The starting design was a 90-residue helical minibinder that lay against a SpoVG family protein from Oscillospiraceae, mainly through its third helix. All structures and binding effects described here were inferred by computation, and none was observed experimentally.

Target sequence: MKFRKINVHPLRGADPRLRAVANILTADGYAINGIRVYEDKGKMYVRFPIVHSEARAWKAGRAANFAFTPCTHAARREIEGAILEAYKMKTGNVAGFEQRSVQ

Starting binder sequence: PSRELQLELKASLKEKTRFANRLEAKPGQGLTPEDIATIRRLKRQVKGIEAVLEEFLKMDPAEVDAAEFDDLAVAAVNIGFALEILKEKQ

This is the structural model for those sequences.
């Protein structure tokens, strides 16, 4: 997937680990919204958007279906790295990276 | 979420409405009638979020579900992203 632009909006949430919301604009003209950036214990990670009907299952400790998620290690590293790099450029934050999304 | 955080979201939603109104008033050469319809849809979405937030503001902050609040805050940011795309076309 070729990225045209990654937008990052810093955000304080009710969850103190939440740092930002991001979207991806693809070269093919799609927008992927609802990506969240978290920081916990000095490690940053990305959470991909979930299917809305799965939000209740996720709160109950059940597995959730993602509306968008990388399904290979290489794809995960590429997209998470790009998002976290965009976050660093936006905020100047240099906290450590997490190599894969924790769900 | 704290009352301060709730009021911060409220202020953000008002700014998004003002931004959308400015785009609609002066669409320039780049915004099409379809883009204007999109701006109007985004304003309706902002109003929907404001209505839920007004219900939260009537509650004890401790009783407002943190995940539900963050879902609204994220939706507000997504509306902001959509408006910025339209601004770039203007």
């Amino acid at each position: 997937m070729k990225f045209r632009k990654i937008n990052v909006h810093p955000l304080r949430g009710a969850d103190p680990r939440l740092r930002a919301v991001a979207n991806i604009l693809t070269a093919d003209g799609y927008a992927i919204n609802g990506i969240r950036v978290y920081e916990d214990k000095g490690k940053m990670y990305v959470r991909f958007p979930i299917v809305h009907s799965e939000a209740r299952a996720w709160k109950a400790g059940r597995a959730a279906n993602f509306a968008f998620t990388p399904c290979t290690h290489a794809a995960r590293r590429e997209i998470e790295g790009a998002i976290l790099e965009a976050y660093k450029m936006k905020t100047g934050n240099v906290a450590g990276f997490e190599q894969r999304s924790v769900q | 979420p704290s009352r301060e955080l709730q009021l911060e979201l409220k202020a953000s939603l008002k700014e998004k409405t003002r931004f959308a109104n400015r785009l609609e008033a002066k669409p320039g050469q780049g915004l099409t009638p379809e883009d204007i319809a999109t701006i109007r849809r985004l304003k309706r979405q902002v109003k929907g979020i404001e209505a839920v937030l007004e219900e939260f503001l009537k509650m004890d902050p401790a009783e407002v579900d943190a995940a539900e609040f963050d879902d609204l805050a994220v939706a507000a940011v997504n509306i902001g992203f959509a408006l910025e795309i339209l601004k770039e076309k203007q």

Along helix 3, the binder's Val74, Val77, Phe81 and Ile85 covered target strands bearing His9, Val21, Asn23 and Leu25. Binder Asp70 hydrogen-bonded to the backbone of Ala14 and Asp15 in a target loop that Pro1, Leu5 and Ala73 also touched. The binder's Glu8, Asp65, Asp71 and Glu88 formed salt bridges with the target's Arg12, Lys59, Arg36 and Lys5, respectively. Each variant was built on the baseline, the best design so far, and compared with it. Substitutions always refer to the binder.

With Pro1Gly + Gly48Ser + Val74Ala, predicted affinity for the target decreased. Alanine at 74 still touched target Val21 but no longer reached Arg36, and glycine at the N-terminus gave up proline's contact with target Ala14. Position 48, in helix 2, made no stable contact in either form. Trimming two contacting side chains may explain the decline.

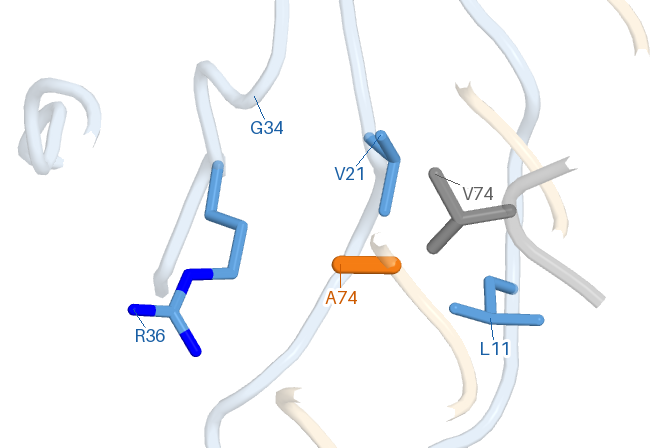
Val74Ala near target Val21, Gly34 and Arg36, with the old side chain in gray, the new one in orange and target residues in blue. Throughout, dashed lines are the polar contacts of just the one model drawn; the description keeps to bonds found in a majority of the models.

Ala66Lys + Phe81Ile yielded a binder modelled to grip the target less firmly than the baseline. Lys66 made fuller contact with target Ala14, but Ile81 retained only His9 from a target patch that had included Asn7, Val21, Ala22 and Asn23. A compact, branched side chain probably could not cover the strands as the flat ring had.

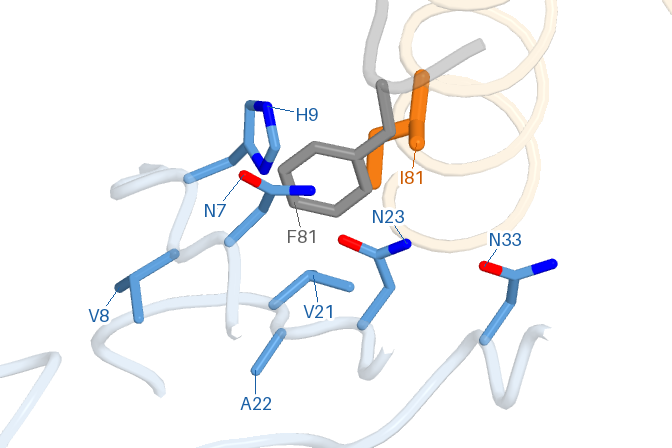
Phe81Ile with target Asn7, His9, Val21 and Asn23.

Relative to the baseline, Ala67Glu + Ala73Leu strengthened the predicted association. Ala67 had only grazed target Lys59, whereas glutamate formed salt bridges with both Arg36 and Arg47 of the target. Leu73 kept the contact with target Leu11 and offered it a larger nonpolar side chain. Either change could have helped, and both entered the baseline.

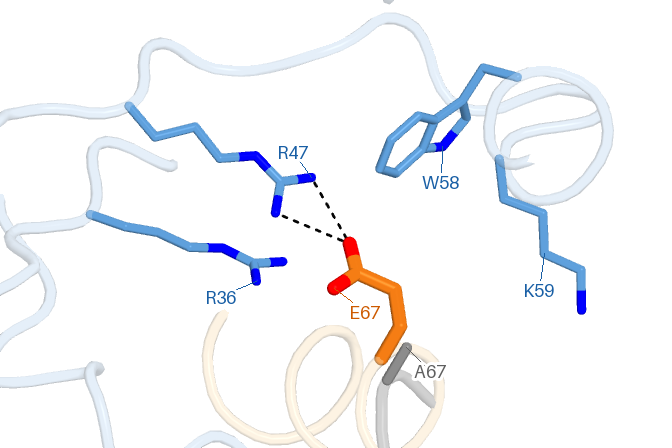
Ala67Glu with target Arg36, Arg47, Trp58 and Lys59.

For Phe69Leu + Asp71Trp, computed binding fell sharply. Leu69 preserved the contact with target Ala14, while Trp71 traded the salt bridge to target Arg36 for contact with Ile50. Binder Asp70 also came close to the like-charged target Asp15. The new hydrophobic contact seemed poor compensation for a less favorable arrangement of charges.

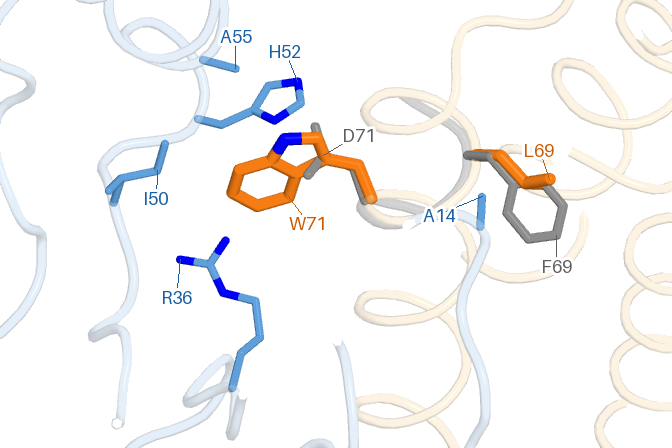
Asp71Trp and Phe69Leu with target Ala14, Arg36 and Ile50.

The binder bearing Glu8Ile + Glu88Arg was predicted to engage the target far less tightly than the baseline. The glutamates, in helices 1 and 3, had paired with target Arg12 and Lys5, and neither replacement found a lasting partner. Isoleucine cannot form a salt bridge, and arginine would be expected to repel the lysine.

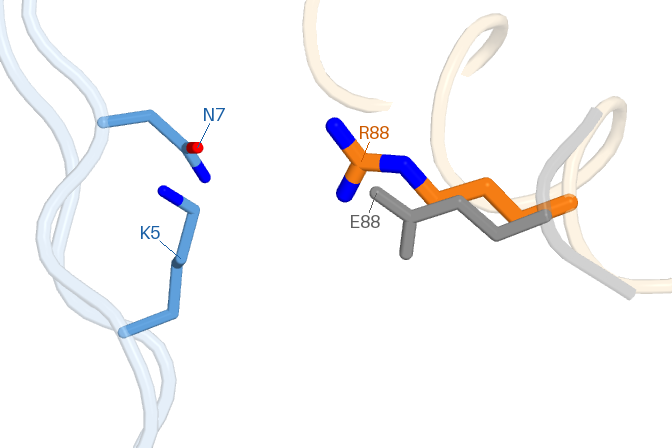
Glu88Arg with target Lys5 and Asn7.

With Pro1Met + Val77Met, expected affinity dropped steeply. Met1 still touched target Ala14, and Met77 added target Leu11 to valine's partners, His9 and Val21. These contacts did not explain the loss, and showed that reaching more of the target need not improve a design.

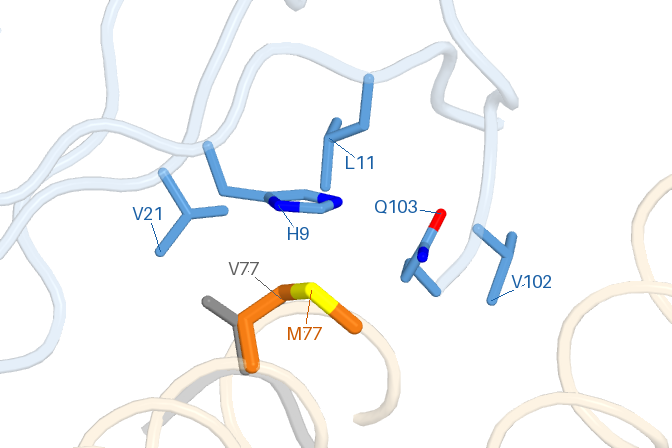
Val77Met with target His9, Leu11 and Val21.

Glu68Met + Phe69Arg + Glu88Asp yielded a binder with a far weaker predicted grip, and its position on the target was uncertain. In the baseline, Glu68 had no regular partner, Phe69 lay against target Ala14 and Glu88 paired with target Lys5. Replacing a ring with a positive charge, or shortening the acid, might have been costly, but the new contacts could not be assessed.

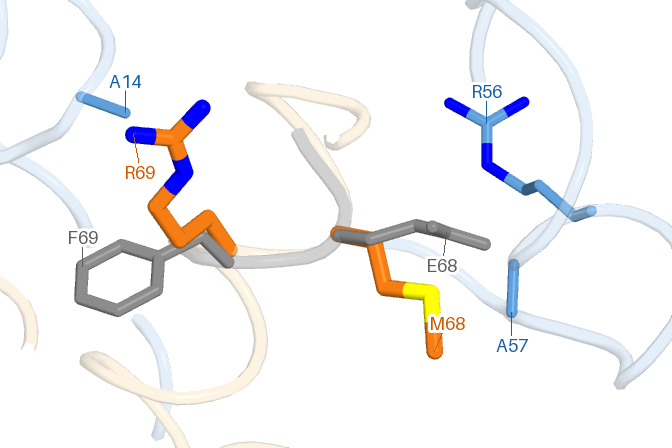
Glu68Met and Phe69Arg with target Ala14, Arg56 and Ala57.

Relative to the baseline, Glu68Ala + Phe81Asp greatly weakened the modelled association. Position 68 stayed out of contact. Asp81 hydrogen-bonded to target His9 and Asn23 but lacked the ring's broad coverage, and binder Ile85 lost target Leu25. The new bonds probably repaid neither that lost surface nor the cost of drawing a carboxylate out of water.

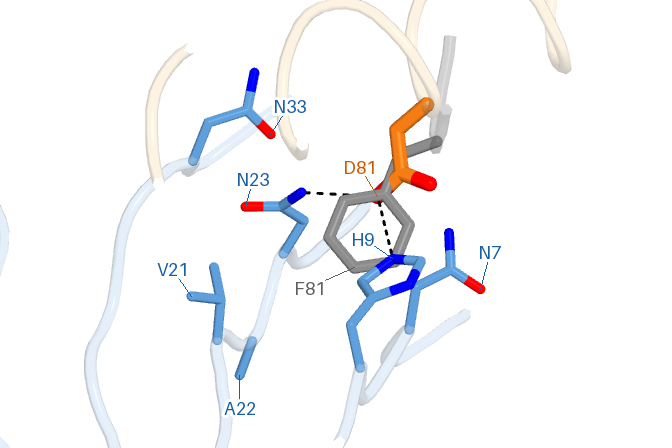
Phe81Asp with target Asn7, His9, Val21 and Asn23.

For Leu73Ala + Val74Leu, predicted binding went down markedly, and the complex could not be modelled reliably. Leu73 had met target Leu11, while Val74 had sat against target Val21, Gly34 and Arg36. Shrinking one side chain while enlarging its neighbor may have spoiled the fit of helix 3.

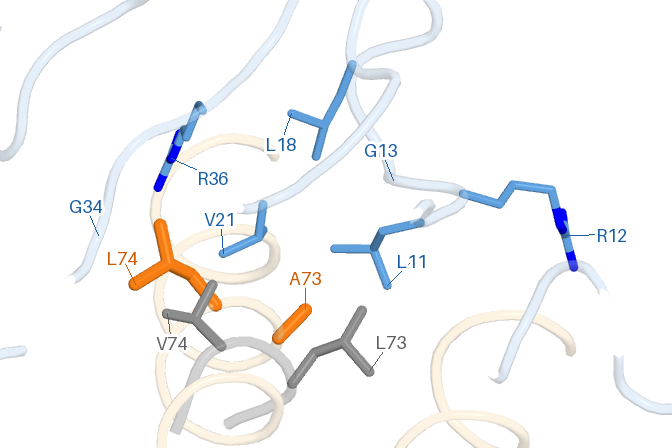
Val74Leu and Leu73Ala with target Leu11, Val21, Gly34 and Arg36.

The binder bearing Leu5Glu + Val77Ala was computed to engage the target much less tightly, with no dependable placement. Leu5 had rested on target Arg12 and Gly13, and Val77 on target His9 and Val21. Both substitutions removed nonpolar surface from the interface, a plausible cause that could not be assigned to either alone.

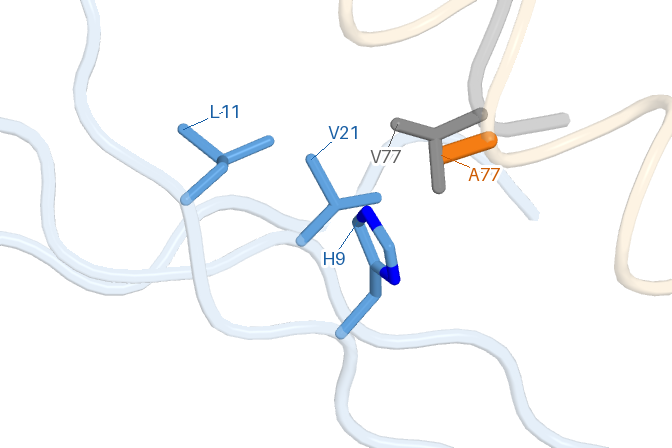
Val77Ala with target His9, Leu11 and Val21.

With Glu68Ala + Val74Ile, predicted affinity decreased greatly, and the binding mode was left in doubt. Isoleucine added just one methylene group to the valine lodged against target Val21, Gly34 and Arg36. Together with the alanine and leucine variants, this suggested a site closely matched to valine, although removing the charge of the noncontacting Glu68 may also have mattered.

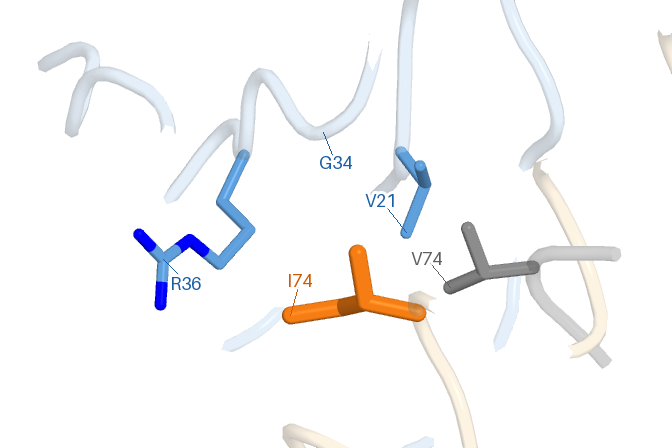
Val74Ile with target Val21, Gly34 and Arg36.

Phe69Leu + Phe81Leu yielded a binder expected to hold the target less firmly than the baseline. Leu69 again stayed on target Ala14, but Leu81 merely brushed target Asn23, and binder Asn78 lost its hydrogen bond to the backbone of target Gly34. Despite a new salt bridge from binder Glu4 to target Arg12, the result suggested that hydrophobicity alone was not enough at 81.

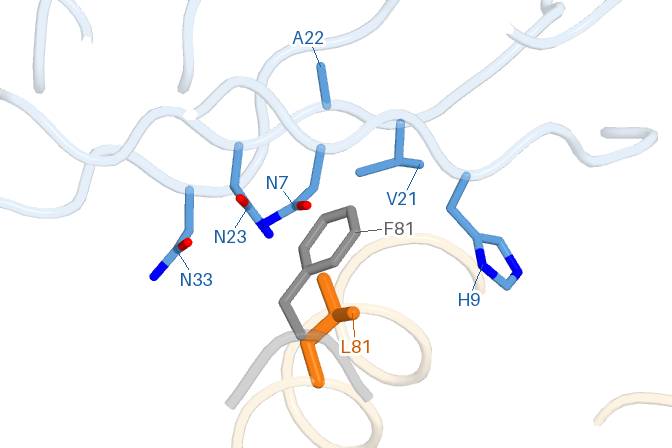
Phe81Leu with target Asn7, His9, Val21 and Asn23.

Relative to the baseline, Asp71Pro + Val74Leu + Phe81Asn severely weakened the predicted association, leaving no trustworthy arrangement of the two chains. The variant removed the acid paired with target Arg36, enlarged the valine beside target Val21 and replaced the ring over the strands with a small amide. Proline, which lacks a backbone amide hydrogen, may also have distorted helix 3.

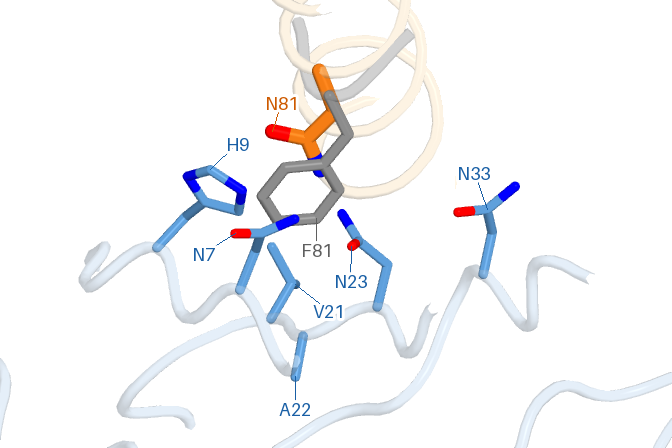
Phe81Asn with target Asn7, His9, Val21 and Asn23.

For Glu54Gln + Asn78Ser, computed binding went up. Position 54, in helix 2, remained off the interface. Asn78 had touched target Asn33 and bonded to the Gly34 backbone, and the smaller serine kept Asn33 while hydrogen-bonding to target Asn23. Binder Phe81 shifted from target His9, Val21 and Ala22 toward Lys5, Ile24 and Leu25. Serine may have let the helix settle more favorably, though its effect was not isolated. Both substitutions joined the baseline.

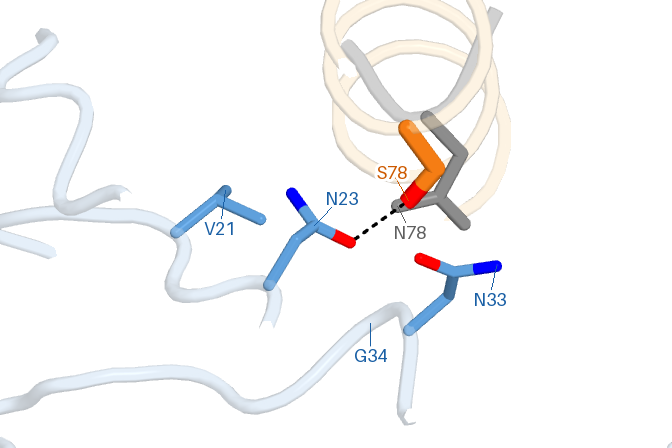
Asn78Ser with target Asn23, Asn33 and Gly34.

The binder bearing Leu5Phe + Asp70His + Glu88Asp was predicted to engage the target far less tightly, and could not be positioned with confidence. Asp70 had bonded to the backbone of target Ala14 and Asp15, a role for which a bulkier imidazole seemed ill suited. The larger ring beside target Gly13 and the shorter acid facing target Lys5 were also possible causes.

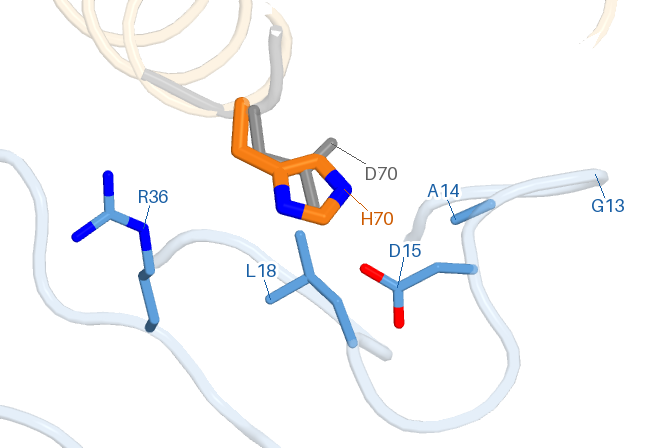
Asp70His with target Gly13, Ala14, Asp15 and Leu18.

With Glu8Asp + Phe81Tyr + Ile85Val, modelled affinity decreased. Position 8 had no persistent contact in this baseline or in the variant. Tyr81 kept target Asn7 and Asn23 but lost Lys5, Ile24 and Leu25, and the shorter Val85 also failed to reach Leu25. Keeping an aromatic ring thus did not preserve coverage of this end of the site, which probably accounted for the decline.

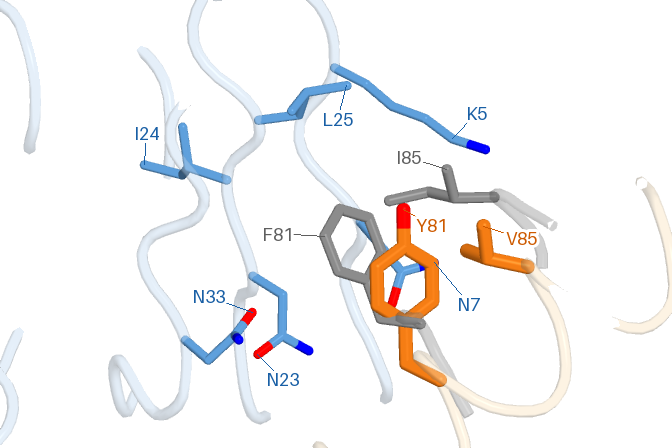
Phe81Tyr and Ile85Val with target Lys5, Asn7, Asn23 and Leu25.

Ala66Met + Asp71Glu yielded a binder predicted to grip the target about as firmly as the baseline. Met66 extended alanine's contact with target Ala14 to Asp15, whereas the longer Glu71 only skimmed target Arg36 in place of the salt bridge. Binder Ser78 also lost its bond to target Asn23. Gains and losses may have cancelled, and the baseline was retained.

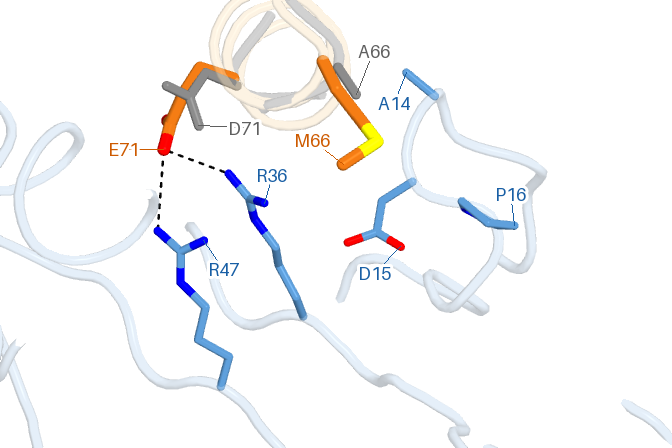
Ala66Met and Asp71Glu with target Ala14, Asp15 and Arg36.

Relative to the baseline, Glu8Asp + Asp70Asn drastically weakened the computed association, and no reliable complex emerged. Glu8 had lacked a stable partner in this baseline, so suspicion fell on position 70. Asparagine is nearly the size of aspartate but uncharged, and probably served less well as a hydrogen-bond acceptor for the backbone of target Ala14 and Asp15.

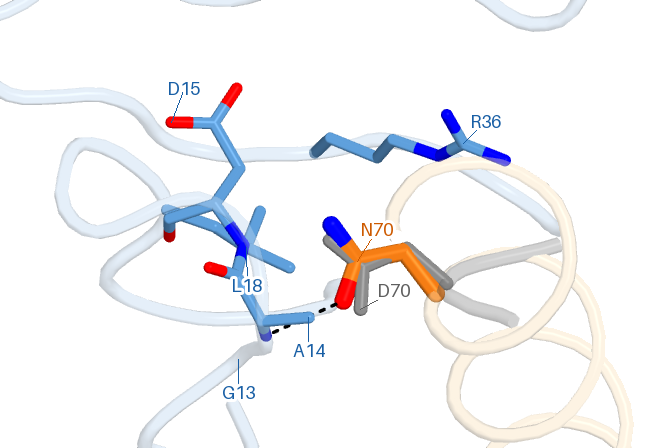
Asp70Asn with target Gly13, Ala14, Asp15 and Leu18.

For Gln45Glu + Val52Glu + Lys87Glu, predicted binding rose. None of these positions, two in helix 2 and one in helix 3, touched the target consistently before or after, so direct contacts offered no explanation. The added negative charge may have complemented the target's lysines and arginines at a distance. All three substitutions were kept.

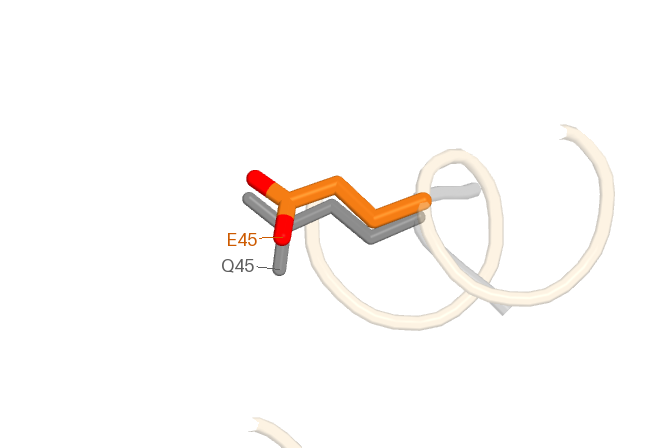
Gln45Glu, with no target residue near enough to be drawn.

That variant was the best design overall, with a confidently modelled interface and far stronger predicted binding than the starting design. It carried Gln45Glu + Val52Glu + Glu54Gln + Ala67Glu + Ala73Leu + Asn78Ser + Lys87Glu.

Final binder sequence: PSRELQLELKASLKEKTRFANRLEAKPGQGLTPEDIATIRRLKREVKGIEAELQEFLKMDPAEVDAEEFDDLLVAAVSIGFALEILEEKQ

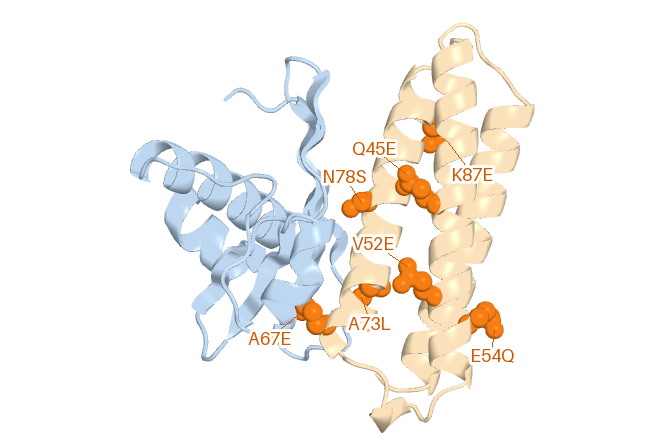
The whole final complex, with the target in pale blue, the binder in pale orange and side chains that differ from the start as orange spheres.

For this target, the predictions favored a binder whose third helix laid closely fitted nonpolar side chains across the strands: valine at 74 and 77 over target Val21, phenylalanine at 81 over Asn7, Asn23 and Leu25, and isoleucine at 85 on Leu25. The preferred design also had leucine at 73 against target Leu11, a small serine at 78 bonding to target Asn23 and Gly34, and aspartate at 70 holding the backbone of target Ala14 and Asp15. Around this center the predictions favored acids, with Glu67 facing target Arg36 and Arg47, Asp71 facing Arg36, and Glu8, Glu68 and Glu88 facing Arg12, Lys59 and Lys5, respectively.

They disfavored designs that resized the valines, replaced Phe81 or Asp70, put tryptophan or proline at 71, or shortened or reversed the charged side chain at 88. Because substitutions were always made in groups, these preferences were best supported where several variants agreed, at binder positions 70, 74, 77, 81 and 88.